Minibinder designs against a DUF1493 family protein

The target was a DUF1493 family protein from Enterobacterales.

Target sequence: MSEKLEKEALAFVQAELSAKLQIDSSLTTGDRVTVIEDVYEMIEKYSVRFGVDCTTINWRKYYPRPGIPIIPNFLLPERLKTDHHEPAPLTIRMLVESAKAGRWLYD

Starting binder: MDRIEREFDRLFDYLIRYNRRNAIRVKQLQYVRGRLREARANPGDRNAVRRVRRHARDFFRRMGYLPRRELDRIDRVIYRFLEDGAR

The predicted pose of the binder on its target:
């Protein structure tokens, strides 16, 4: 039952990102790092496909704004400021658990 | 063909070297490069190719330190790379 949902969610994400993944693969850390442009679109489809309210996702938690290599953050306009935290892991298991709940659980 | 591929390869080699101190950014660049190579290898799915190009363009725009003419140049290198695969 939950194994079926895990299998379906994993297959969905692998197809959307054209990647080989495991349930605990992270899309933001490790060796399977992706970009928000692909993941955001995938999450929109996931929300519809699995009936999950994803409106609460804090995207900057998972995809912090990158630094400009040679300019200190305090010298940047607000739209270019660097987030100072490491990306939080964003795993397929998180998508599965949120699908069980019908809403995003991790923010 | 060889020239188009070399231009694409040099672009990404430069971007990866420029960002070498940001391990996440390097992995993101490697990911984007891989998606573009995949799209080039599968040119018949025109919607997927357009999607990958759009996402790559948006990724470079979001990086936030490239002037508009450099963003346009990168997009042209990518476009030529993808369309060369369609021939």
């Amino acid at each position: 039952m939950s194994e079926k949902l895990e299998k379906e969610a994993l297959a969905f994400v692998q197809a959307e990102l054209s990647a080989k993944l495991q349930i605990d693969s992270s899309l933001t850390t490790g060796d399977r790092v992706t970009v928000i442009e692909d993941v955001y679109e995938m999450i929109e489809k996931y929300s519809v496909r699995f009936g999950v309210d994803c409106t609460t996702i804090n995207w900057r938690k998972y995809y912090p704004r990158p630094g400009i290599p040679i300019i200190p953050n305090f010298l940047l306009p607000e739209r270019l400021k660097t987030d100072h935290h490491e990306p939080a892991p964003l795993t397929i298991r998180m998508l599965v658990e949120s699908a069980k709940a019908g809403r995003w659980l991790y923010d | 063909m060889d020239r188009i591929e070399r231009e694409f390869d040099r672009l990404f080699d430069y971007l990866i070297r420029y960002n070498r101190r940001n391990a996440i950014r390097v992995k993101q660049l490697q990911y984007v490069r891989g998606r573009l190579r995949e799209a080039r290898a599968n040119p018949g799915d025109r919607n997927a190719v357009r999607r990958v190009r759009r996402h790559a363009r948006d990724f470079f725009r979001r990086m936030g330190y490239l002037p508009r003419r450099e963003l346009d140049r990168i997009d042209r290198v990518i476009y030529r790379f993808l369309e060369d695969g369609a021939r």

Every structure and binding outcome here is a prediction from a computer model of the interface, not a measurement.

The first mutant carried Arg51Gln, in the binder's third helix, where arginine formed a salt bridge with target Glu41. It ranked level with the starting binder, which remained the working design. Glutamine hydrogen-bonded to the same glutamate, and the first helix picked up contacts with target Ile70 and Ile71. A neutral polar partner apparently sufficed for Glu41.

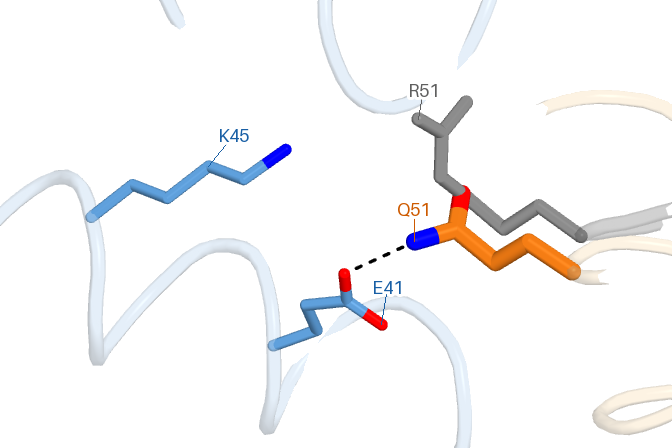
Arg51Gln near target Glu41 and Lys45, with the old side chain gray, the new one orange and target residues blue. These views use one predicted model apiece and draw its polar contacts as dashes; the discussion ignores those that don't recur across predictions.

Next came Arg35Gln and Phe59Gln. Arg35, in the second helix, paired with target Asp38, while Phe59, in the third, lay against target Val35. This mutant ranked far lower and was dropped. The model could not place it reliably; losing the salt bridge, the hydrophobic contact or both may have been responsible.

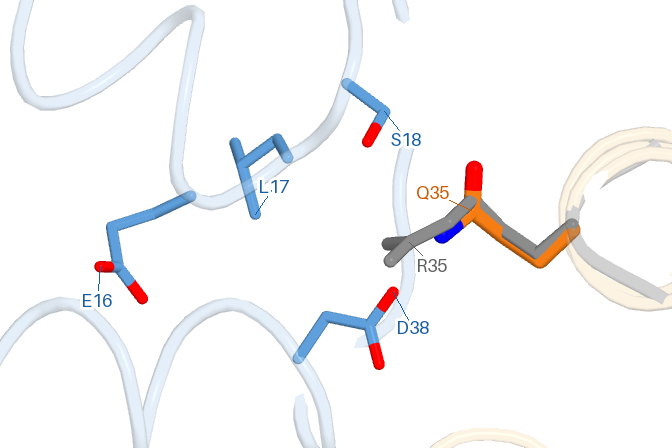
Arg35Gln overlaid on the earlier pose, with target Glu16, Leu17, Ser18 and Asp38.

Lys27Glu replaced a second-helix lysine that hydrogen-bonded to the backbone of target Gly30 and rested on Val33. The ranking fell sharply, so the lysine stayed. No dependable pose emerged. Glutamate cannot donate a hydrogen bond to a backbone carbonyl, and its charge probably suited this acidic target poorly.

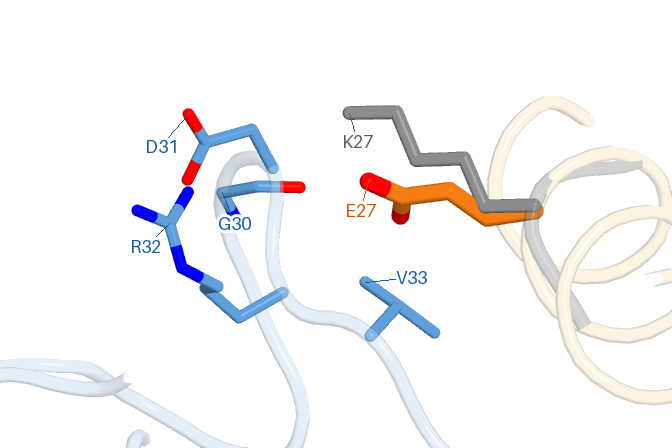
Lys27Glu overlaid on the earlier pose, with target Gly30, Asp31, Arg32 and Val33.

Arg37Tyr and Asp58Tyr were tried together. Arg37, in the second helix, had no lasting target contact, and Asp58, in the third, only grazed target Glu37. The ranking hardly moved, and neither was kept. Tyr58 leaned on Glu37 while Tyr37 stayed clear of the target, so the added contact brought no evident benefit.

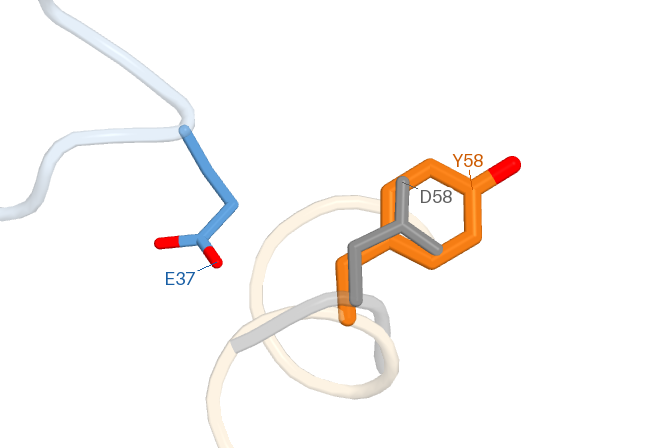
Asp58Tyr beside target Glu37.

Asp58Ala changed that same aspartate at the edge of target Glu37. The mutant ranked higher and became the working design. Alanine settled against Glu37, and binder Leu15 and Asn19 engaged target Ile71 and Ile70, although those contacts had also appeared with Arg51Gln to no advantage. Removing a negative charge beside a glutamate plausibly helped. Since tyrosine had removed it too, alanine's small size or helix preference may also have mattered.

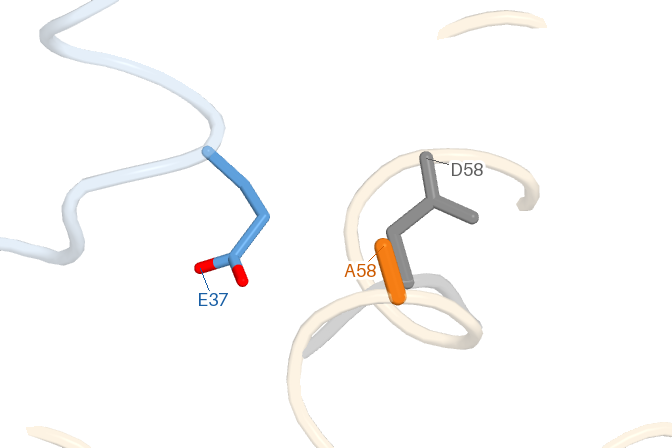
Asp58Ala beside target Glu37.

Ile24Gln altered a second-helix residue touching target Pro87, and the accompanying Gly64Pro altered a loop residue that brushed target Pro69, Ile70, Ile71, Asn73 and Leu76. Together they ranked higher, and both were adopted. Gln24 kept Pro87, reached Val33 and hydrogen-bonded to the target backbone at Thr28, while Pro64 met target Pro66. The pose shifted, and the first helix lost contacts with target Ile70, Ile71 and Pro72. Either the new hydrogen bond or a stiffer loop could explain the gain.

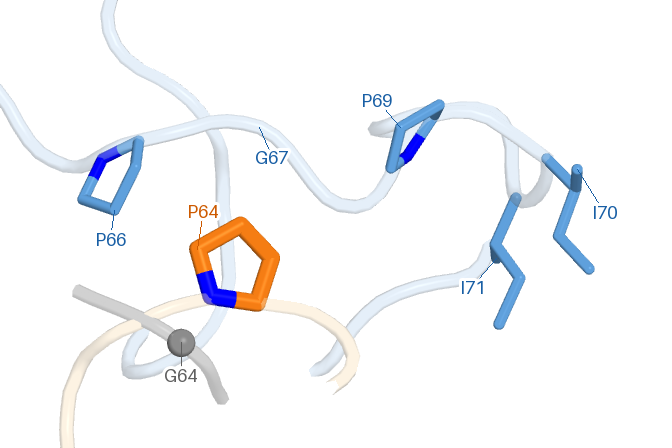
Gly64Pro with target Pro66, Gly67, Pro69, Ile70 and Ile71.

The following mutant combined Tyr31Pro and Val32Asn in the second helix. Tyr31 covered target Thr34, Val35 and Asp38 and hydrogen-bonded to that aspartate; Val32 just reached target Val35. It ranked much lower and was discarded. Its placement was uncertain. Proline removed the ring and its hydroxyl and likely distorted the helix, though the asparagine may have contributed.

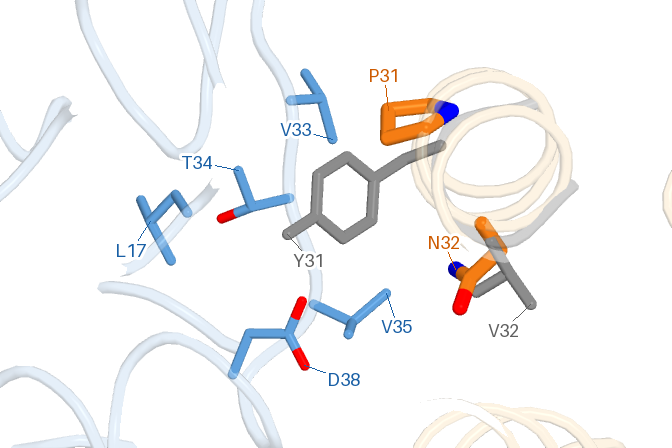
Tyr31Pro and Val32Asn overlaid on the earlier pose, with target Leu17, Val33, Thr34, Val35 and Asp38.

Arg25Ile and Arg40Tyr also fell in the second helix, where Arg25 now only skimmed target Pro66 and Arg40 had no persistent partner. A higher ranking made this the working design. Ile25 sat against Pro66, which binder Pro64 no longer touched, and Tyr40 remained off the interface. Binder Arg62 regained contact with target Ile36, while binder Arg51 came near the like-charged target Lys45. Isoleucine is a natural match for a nonpolar proline ring, but its effect was not separated from the tyrosine's.

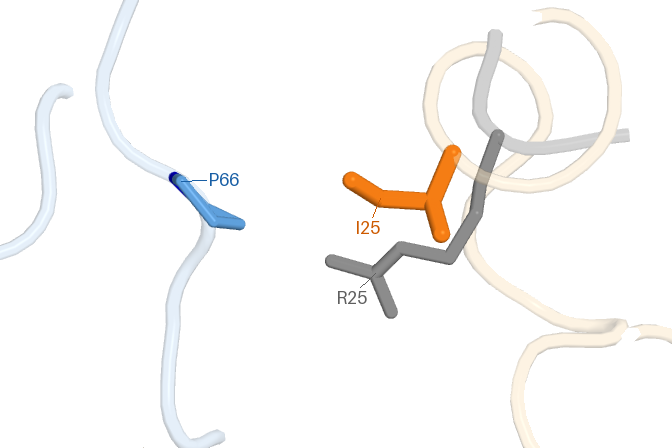
Arg25Ile beside target Pro66.

Lys27Gln, Gln28Leu and Ala58Val replaced the residues contacting target Gly30 and Val33, Val35, and Glu37, respectively. The mutant ranked far below the working design and was set aside. Without a trustworthy pose, the cause was unclear; losing the lysine or putting a branched valine in the helix were both candidates.

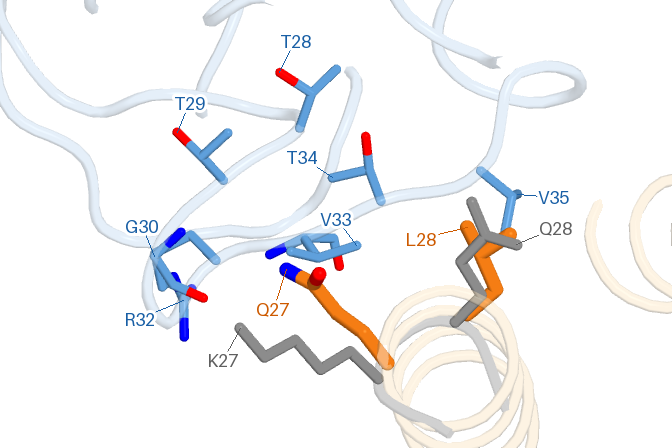
Gln28Leu and Lys27Gln overlaid on the earlier pose, with target Thr28, Thr29, Gly30 and Arg32 through Val35.

Lys27Arg and Gln28Arg changed the same neighbors over target Gly30, Val33 and Val35. These ranked much lower and were not retained. The model found no convincing arrangement. Positive charge at binder position 27 was not enough in this pairing, perhaps because the bulky arginines crowded the site.

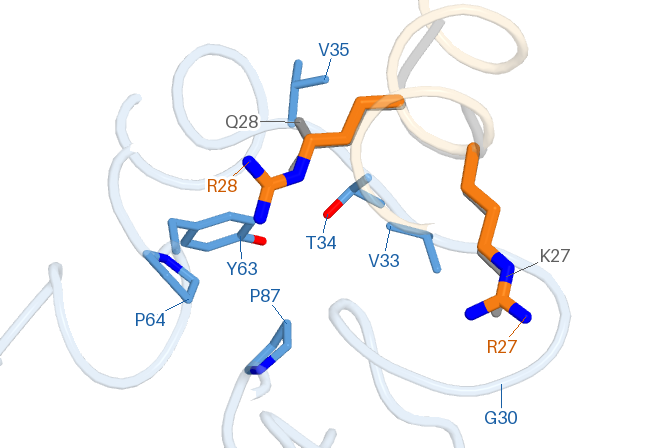
Gln28Arg and Lys27Arg with target Gly30, Val33, Thr34, Val35, Tyr63, Pro64 and Pro87.

Another mutant joined Gln28Ser, Tyr31Thr and Ala58Arg. The glutamine and tyrosine shared target Val35, the tyrosine also held Thr34 and Asp38, and the alanine touched Glu37. Its ranking dropped steeply, and it was abandoned. The pose was unreliable. Shorter side chains probably left Val35 uncovered, and any attraction between the new arginine and Glu37 did not compensate.

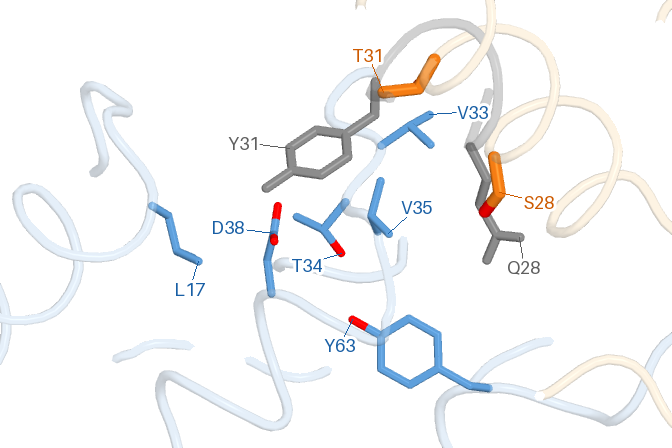
Tyr31Thr and Gln28Ser with target Leu17, Val33, Thr34, Val35, Asp38 and Tyr63.

Lys27Tyr and Tyr31Val replaced the hydrogen-bond partners of target Gly30 and Asp38. This pair ranked far lower, leaving the working design unchanged. No binding mode was well defined. Valine lacks the tyrosine's reach and hydroxyl, but losing the lysine might alone have been enough.

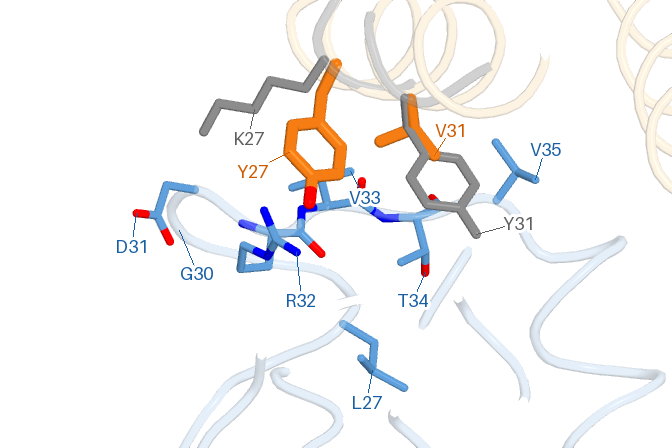
Tyr31Val and Lys27Tyr overlaid on the earlier pose, with target Leu27 and Gly30 through Val35.

Gln28Ser was then paired with Phe59Asn, changing residues that met target Val35 from different helices. The result ranked much lower and was rejected. The model gave no firm pose, consistent with small polar groups being poor cover for a hydrophobic valine.

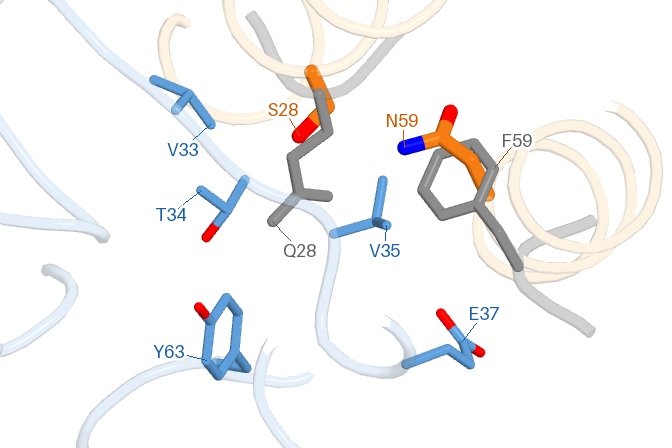
Gln28Ser and Phe59Asn with target Val33, Thr34, Val35, Glu37 and Tyr63.

Glu38His, His55Asn and Arg57Lys came together. In the second helix, Glu38 lightly touched target Ser18. In the third, His55 lay on target Glu37 and Glu41 and hydrogen-bonded to Asp38 and Glu41, while Arg57 had no regular contact. The mutant ranked higher, and all three were carried forward. His38 rested on Ser18, Asn55 preserved the hydrogen bonds and the Glu37 contact, and Lys57 stayed free. Binder Arg35 gained hydrogen bonds to the target backbone at Glu16 and Leu17, while Ala58 left Glu37. Closer seating near Ser18 may have helped, though no mutation was tested alone.

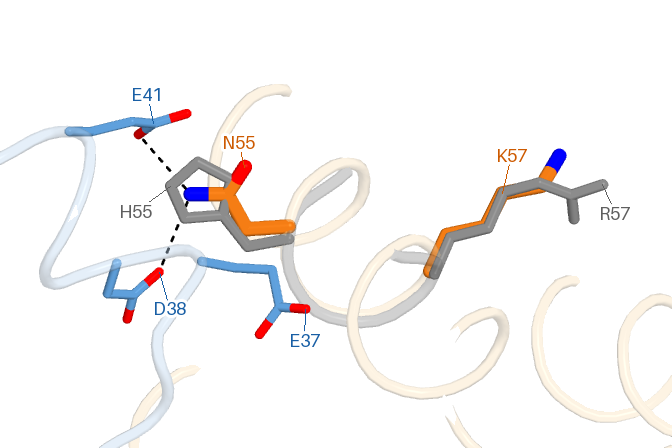
His55Asn and Arg57Lys with target Glu37, Asp38 and Glu41.

Asn19Val changed a first-helix residue that by then had no stable target contact. It ranked about the same and was not adopted. Valine also stayed off the interface, which likely explained the indifference, although binder Tyr65 gained a hydrogen bond to the backbone of target Gly67.

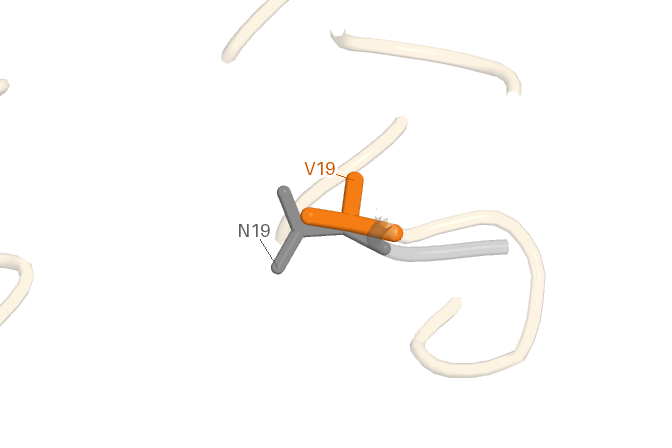
Asn19Val, with no target residue near enough to draw.

Gln28Glu, Phe59His and Arg62Ile changed two partners of target Val35 and a third-helix arginine that touched target Ile36 and paired with Glu37. The combination ranked far lower and was dropped. Glu28 and His59 still contacted Val35, and His59 touched and hydrogen-bonded to Glu37, but Ile62 scarcely reached that glutamate. The lost salt bridge and Ile36 contact, or the more polar surroundings of Val35, probably outweighed the new bond.

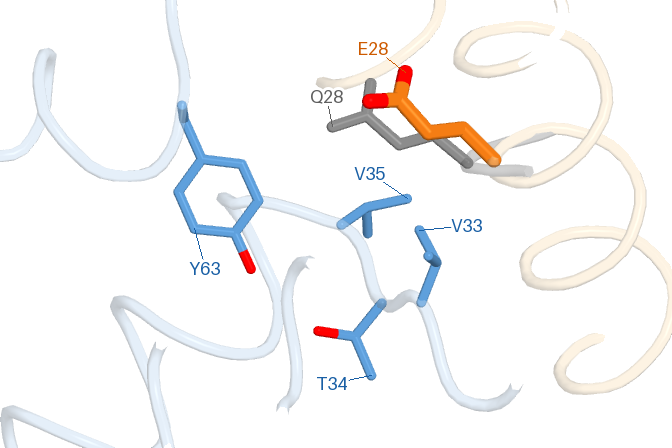
Gln28Glu with target Val33, Thr34, Val35 and Tyr63.

The best design carried Ile24Gln, Arg25Ile, Glu38His, Arg40Tyr, His55Asn, Arg57Lys, Asp58Ala and Gly64Pro. It ranked far higher than the start, with a confidently predicted interface.

Final binder: MDRIEREFDRLFDYLIRYNRRNAQIVKQLQYVRGRLRHAYANPGDRNAVRRVRRNAKAFFRRMPYLPRRELDRIDRVIYRFLEDGAR

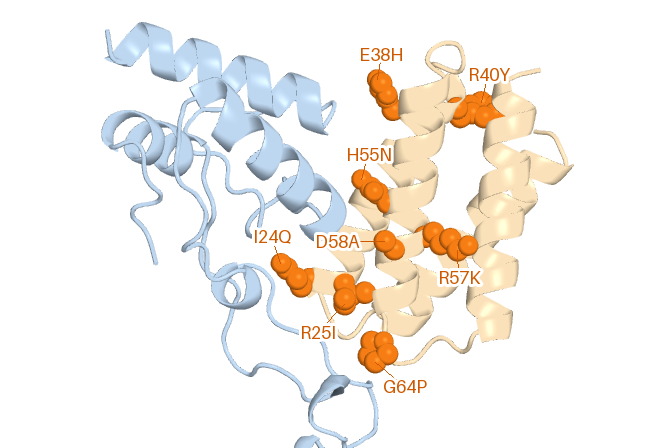
The final complex, with the target pale blue, the binder pale orange and the changed side chains as orange spheres.

Overall, the predictions favored nonpolar cover for target Val35, supplied by binder Tyr31, Phe59 and Gln28, and positive or hydrogen-bonding partners for the acidic residues beside it. Binder Arg35 and Tyr31 served target Asp38, Arg62 served Glu37, and Asn55 bridged Asp38 and Glu41, with either arginine or glutamine tolerated at binder position 51. Lys27 held the target backbone at Gly30. At the margins, the preferred binder had polar Gln24 by target Thr28, hydrophobic Ile25 on Pro66, His38 on Ser18, a loop proline at 64 and a small, uncharged residue at 58.

The predictions argued against acidic residues at binder positions 27 and 58, and against replacing Lys27, Gln28, Tyr31, Arg35, Phe59 or Arg62. Every mutant that changed one of those ranked far lower, although only Lys27 was changed by itself.